# Minibinder variants against an SRPBCC domain-containing protein from Chloroflexota

Target sequence: MSETMKTQLTTPSEREMLVTRTFDAPRDLVWQMWTRAEHLKHWWGPDGWSLPICEIDFRPGGSWFYCMAGPDDMQSCGKATYLEIAVPERLVYEDAFTDDAGNPMEGMPVAHITIEFVEAGDKTTVLNTVRYPTKEARDQVLAMGVQAGIDQTWNRLEAYLATMPV

Starting binder sequence: SESKKILELLKKYFQIQFTALEMISFLRKRVDRFFDPGSEVARYIYDRLDRFEDLLNEYPEVLKRFAKEYNPSLYNFFLFLAFR

Here is the predicted structure of the unmutated complex.
């Protein structure tokens, strides 16, 4: 049996993808998983990588600067700029690839991300919409196999949530 | 390390590739503006841009297969890169 992914991906427009999953945790807790550095360090990034730098200025116009570290001195950094924060239900930011000083990498797409946290009984459904600058960029991201990568990462989030007191 | 050098090369490759895709997007919009959609010139240009985009989209699959065989940590980064 091929792996059954809990993480669903659809394409609501030519420049967007929508990623959804329901987590067995209350909304306030799931909200903290995306908004608190102490939690992001446990699940953000590729399998086998860590998050040694995660600096959050959590306000509209503030930033989230992070660097992921992999084996053999591999590193990748990014910087998000918060556009909208509606606690605990909606987060909007733009995310750019950067060097380790936070300077944007020209030519790499800047993604516009909208994350909505919807109560589903005592669980939380996360709706993560990513909008790319062009259809061509969105299509490239789909071709790279993004659904599997997100599913791996959100499986780590699910496992981390399971370790926390309710 | 060798993996670090490969990762930096892949980042440069993706910068070039996404820049080329942006160029294709721009050119499609210019064709729409300058030529009648049914004209022979417009159809010829669209066809060439479509073929170029198809070629660019082929490379991520090749790189993904290589990364999976070569280095599991690099493969995992490749999958994650696209979502950020």

None of these binders was made or assayed; all structures and effects on binding are predictions.

## 1. S3K, Q17G, N71E

This variant came out far behind the starting design in the prediction, with no reliable binding mode. In the binder's first helix, Ser3 had hydrogen-bonded to target Asp72, and Gln17 to target Gln140, while loop residue Asn71 only grazed the target. Glycine removed one bonding side chain and may have loosened the helix, but no mutation was tested alone. The starting design remained the incumbent.

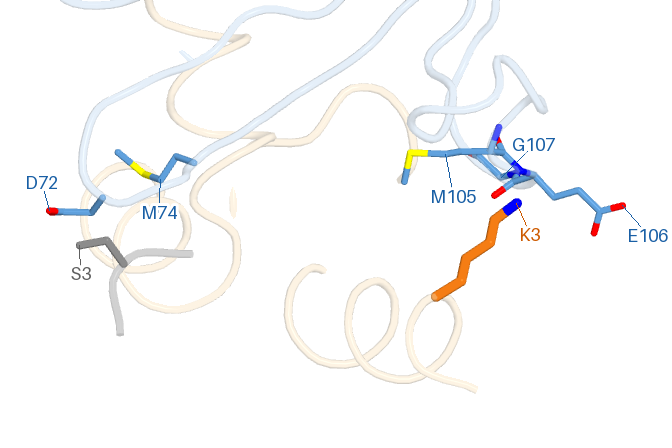
S3K laid onto the earlier pose near Asp72 and Met74, with the old side chain gray, the new one orange and target residues blue. Throughout, dashed lines are the polar contacts of just the one model drawn; the text goes by what most predictions agree on, which may be fewer bonds.

## 2. L56N

The modelled interaction got much weaker with L56N, and it was dropped. Neither side chain at this second-helix position touched the target steadily, yet binder Lys11 lost its hydrogen bond to the backbone of target Gln75. Leucine may have supported the binder's own fold in a way that polar asparagine could not.

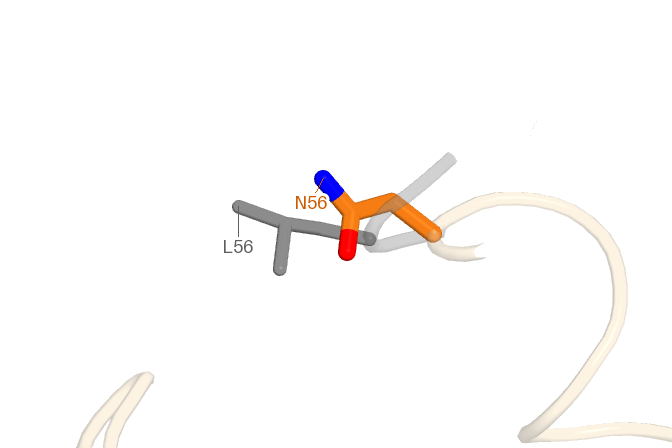
L56N, with no target residue close enough to draw.

## 3. L74Y, L79Y

The two tyrosines made binding far less likely, by the model, and were discarded. In the binder's third helix, Leu74 had rested against target Met74, and Leu79 had skimmed the target around Gly145 and Gly149. No dependable complex emerged, perhaps because one or both rings needed more room.

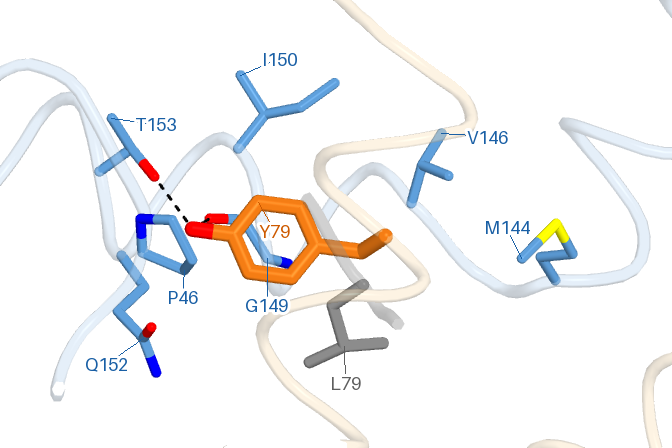
L79Y near target Met144, Val146 and Gly149.

## 4. L7Q, K11Q, F80V

Predicted binding was about unchanged, so the incumbent stayed. Binder Gln7 kept leucine's contact with target Met74 and took over the hydrogen bond to the Gln75 backbone, which position 11 gave up. In the third helix, the smaller Val80 still met target Pro46 and Met68 and added Trp49, but lost Trp44, Gly45 and Thr153. Gains and losses may have cancelled.

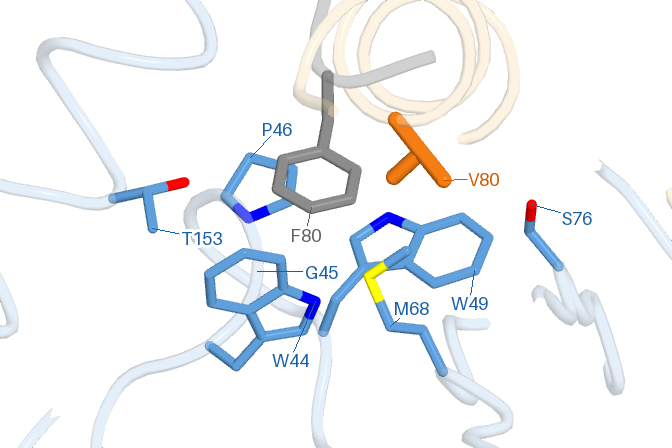
F80V among target Trp44, Pro46, Trp49 and Met68.

## 5. F80D, F83Y

This pair was predicted to destabilize the complex severely and was rejected. Binder Phe80 had lain against target Trp44, Pro46 and Met68, and Phe83 against Met17, Val130, Val146 and Ile150. The variant had no credible placement. Burying a charge or a hydroxyl in such nonpolar surroundings was probably costly, though the two effects were not separated.

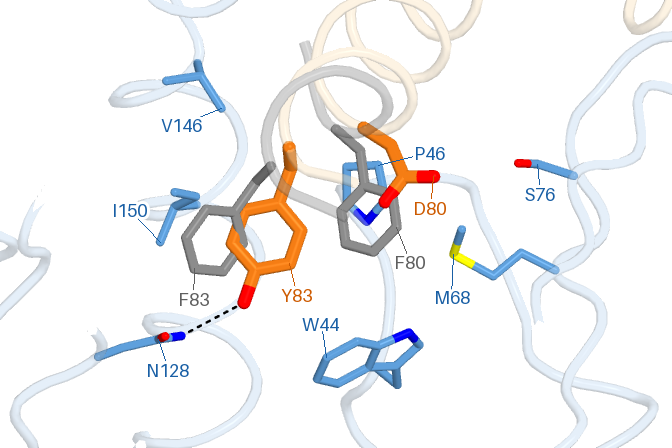
F83Y and F80D near target Trp44, Met68, Val146 and Ile150.

## 6. L81T

L81T left the modelled interaction much as it was and was not adopted. This third-helix leucine had touched target Phe97 and Met144, whereas the shorter threonine reached only Phe97. Its contact with the methionine was apparently dispensable.

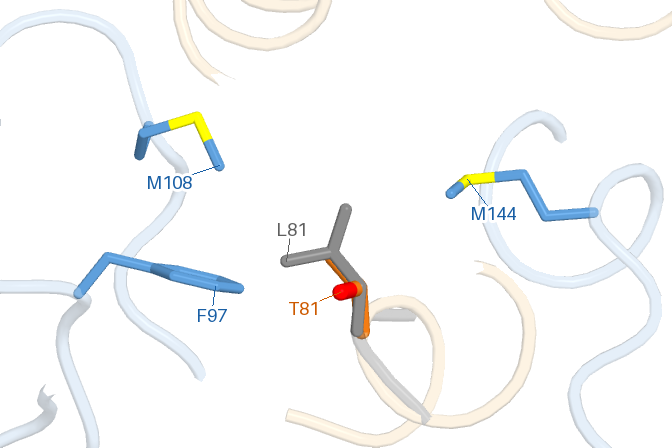
L81T beside target Phe97, Met108 and Met144.

## 7. S1P, K11Y, F18L

The variant came out level in the prediction, and the incumbent stood. Proline at the binder's N-terminus lost serine's hydrogen bond to the backbone of target Asp72. Binder Tyr11 bonded to target Ser76 instead of the Gln75 backbone and reached Phe97. Leu18 stayed on target Pro109 and Ala137 but traded Gln140 for Glu136. The first helix seemed to allow several comparable arrangements.

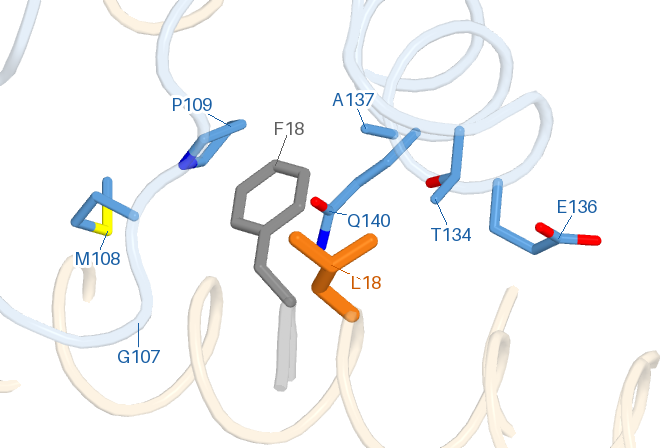
F18L near target Pro109, Glu136, Ala137 and Gln140.

## 8. E53D

Shortening this one side chain was predicted to make binding far worse, and the mutation was dropped. Glu53, in the binder's second helix, had sat near the like charges of target Glu136 and Asp139. Aspartate kept that charge, yet no trustworthy complex formed. The contacts did not explain this; aspartate's lower helix propensity may have mattered.

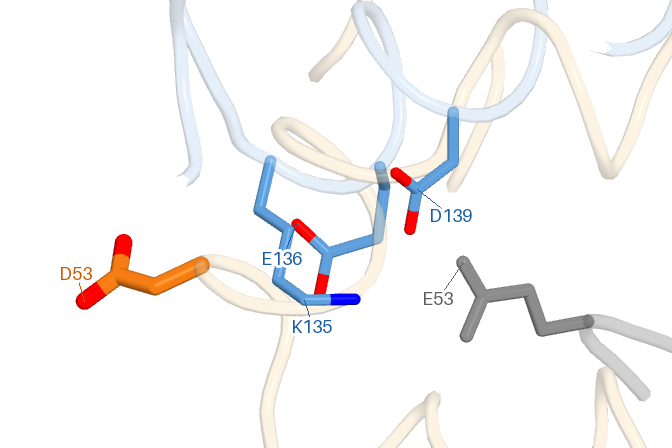
E53D laid onto the earlier pose near target Lys135, Glu136 and Asp139.

## 9. E53S, E61D, F78W

These mutations were also discarded, falling far behind in the prediction with no settled binding mode. Serine removed the negative charge at binder position 53, but like aspartate it is a poorer helix former than glutamate. Binder Glu61 had only brushed target Ala143, while Phe78 had pressed on Met144, where tryptophan might have been too large. Any of the three could have been responsible.

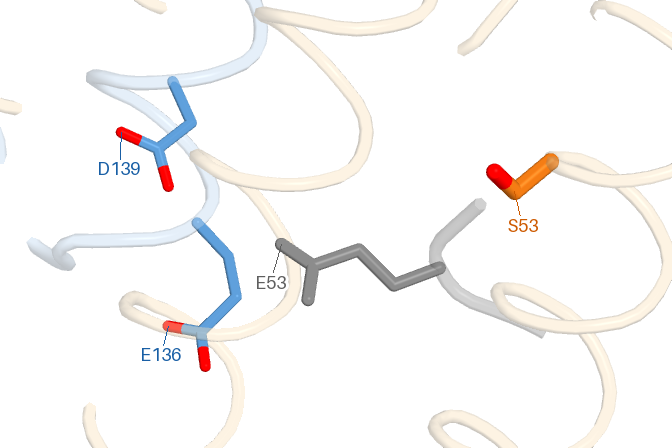
E53S laid onto the earlier pose near target Glu136 and Asp139.

## 10. F77W

The modelled interaction became much stronger, making F77W the new incumbent. In the binder's third helix, phenylalanine had contacted target Pro46, Trp49 and Ser76. Tryptophan gave up Pro46, kept the other two and added a hydrogen bond to Ser76. Its indole plausibly suited this mixed surface by combining a broad aromatic face with an NH donor.

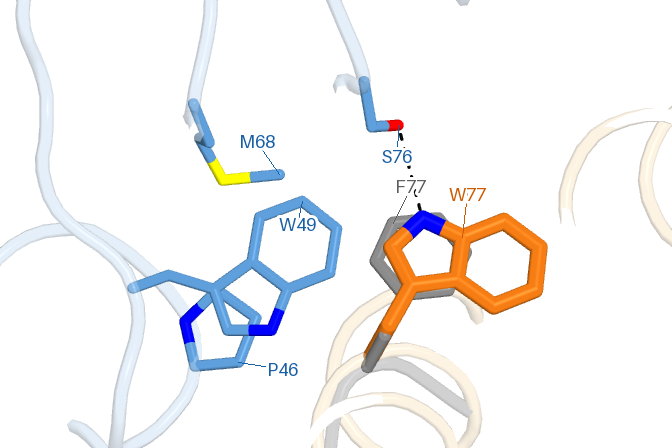
F77W among target Pro46, Trp49, Met68 and Ser76.

## 11. L21S, R84Q

By the model, this variant was far less likely to bind than the incumbent, which was retained. Leu21, in the binder's first helix, had lain across target Glu136 and Gln140. C-terminal Arg84 had touched target Tyr66 and Phe97, with a hydrogen bond to Tyr66 and a salt bridge to Asp95. No convincing complex remained, and either the lost leucine bulk or the lost charge could have been the cause.

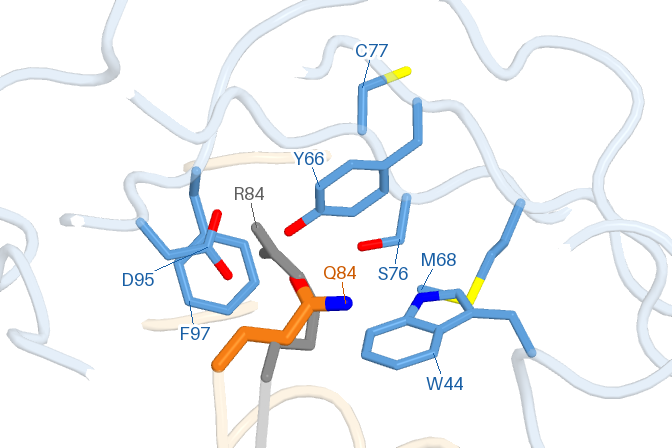
R84Q near target Tyr66, Asp95 and Phe97.

## 12. E61M, R84Q

This combination was predicted to bind better and became the incumbent. In the binder's second helix, Met61 packed against target Met144, a nonpolar pairing that glutamate had not offered. Binder Gln84 lost the Asp95 salt bridge but kept the Tyr66 and Phe97 contacts and hydrogen-bonded to the backbone of target Cys77. Neither mutation could claim the gain alone. Glutamine's acceptability here did cast suspicion on L21S in the previous variant.

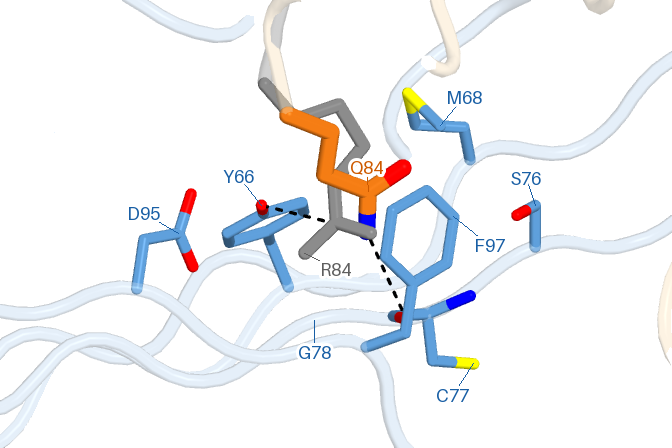
R84Q near target Tyr66, Cys77, Asp95 and Phe97.

## 13. S25A, P60V, A82G

The three mutations were predicted to stabilize the complex further and were carried forward. Binder Ala25 exchanged serine's hydrogen bond to target Glu136 for simple packing. Gly82 lost side-chain contact with target Val141 and Val146 but kept its backbone hydrogen bond to Tyr132.

In the binder's second helix, Val60 settled against target Gln140 and Met144, which proline had only skimmed. Nearby, binder Asn57 gained a hydrogen bond to Gln140, and Lys64 reached Met144. Removing proline may have regularized the helix and seated it more closely, although that mutation was not isolated.

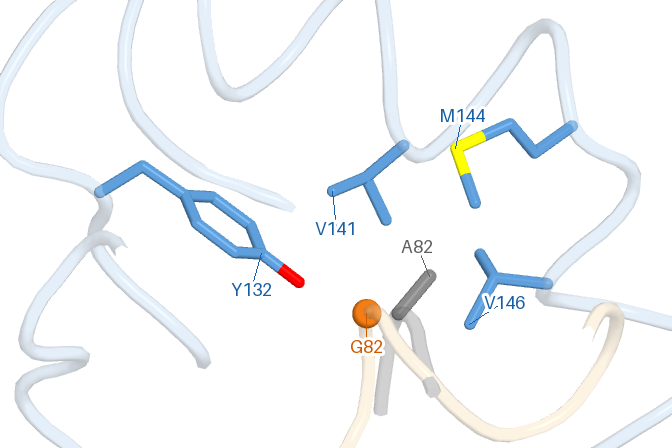
A82G near target Tyr132, Val141, Met144 and Val146.

## 14. L56E, N76R, F78L

Modelled binding weakened sharply, no reliable arrangement was found, and the incumbent was kept. Binder Asn76 had hydrogen-bonded to target Gln152 and the Asp47 backbone, a geometry the much longer arginine might not reproduce. F78L removed an aromatic ring from target Met144. L56E again put a polar residue where leucine hardly met the target, consistent with a structural role, but the blame could not be apportioned.

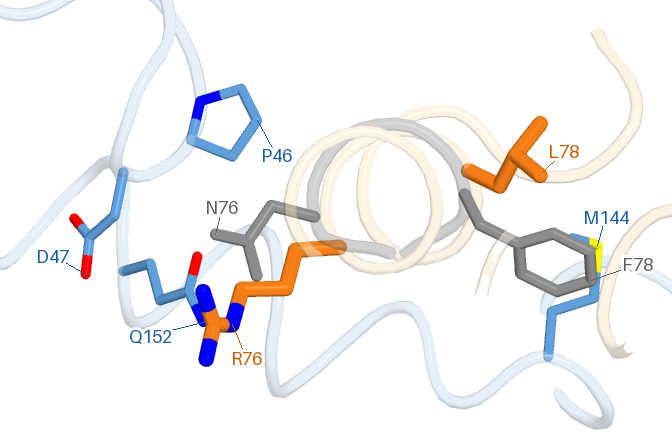
N76R and F78L near target Pro46, Asp47, Met144 and Gln152.

## 15. L7M, I24M, L79H

The variant came out behind in the prediction and was set aside. Binder Met7 extended leucine's contacts with target Met74 and Gln75 to Trp49 and Ser76. However, Met24 lost isoleucine's faint contact with target Glu136, and His79 only grazed Gly145, where leucine had packed. The bond from binder Asn57 to target Gln140 also disappeared. As with tyrosine earlier, a polar ring at position 79 may have fitted poorly.

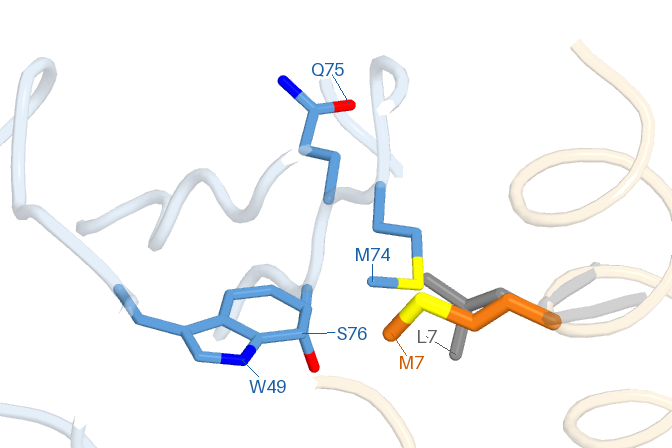
L7M beside target Trp49, Met74, Gln75 and Ser76.

## 16. Y59K

Y59K made no appreciable difference to predicted binding, leaving the incumbent in place. Neither tyrosine nor lysine at this second-helix position held a steady target contact, which probably explained the tolerance.

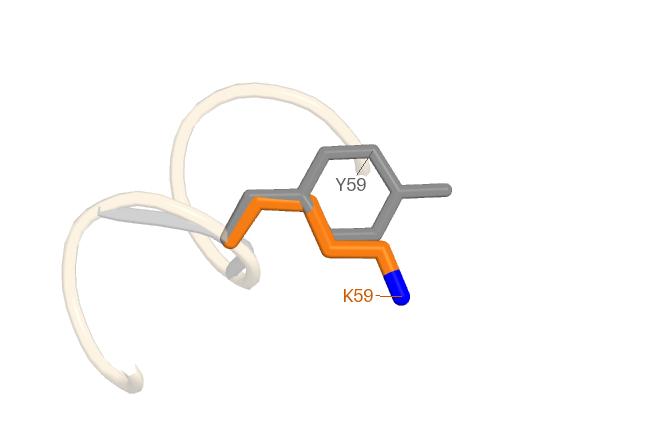
Y59K, with no target residue close enough to draw.

## The best design

Variant 13 was the best overall, carrying S25A, P60V, E61M, F77W, A82G and R84Q. It was predicted to bind far better than the starting design, with a confidently modelled interface.

Final binder sequence: SESKKILELLKKYFQIQFTALEMIAFLRKRVDRFFDPGSEVARYIYDRLDRFEDLLNEYVMVLKRFAKEYNPSLYNWFLFLGFQ

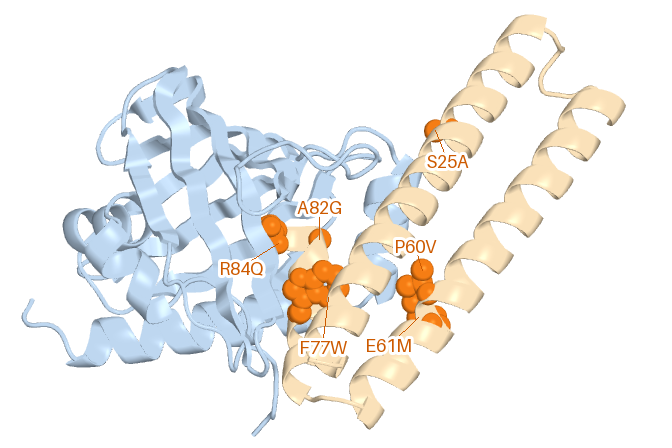
The final complex, with the target pale blue, the binder pale orange and side chains that differ from the start as orange spheres.

## What the predictions favored

The binder's third helix and C-terminus carried much of the interface. The clearest preference was for tryptophan at 77, lying against target Trp49 and bonding to Ser76. The best design also kept nonpolar residues at 80 and 83 for the target's hydrophobic surfaces, phenylalanine at 78 against Met144 and asparagine at 76 for hydrogen bonding. Position 81 tolerated threonine, and the favored combinations included glycine at 82 and glutamine at 84.

On the second helix, the predictions favored nonpolar Val60 and Met61 against target Met144, each as part of a group of mutations. The first helix contributed Phe14, Phe18 and Leu21 along the target's Met108, Pro109 and Glu136–Met144 surface, while positions 7 and 11 accepted some alternatives.

The clearest things to avoid were asparagine at binder position 56 and aspartate at 53, each predicted to be very damaging alone despite little direct packing on the target. Evidence from combined mutations also argued, less firmly, against glycine at 17, serine at 21, polar rings at 79, and a charge at 80 or hydroxyl at 83.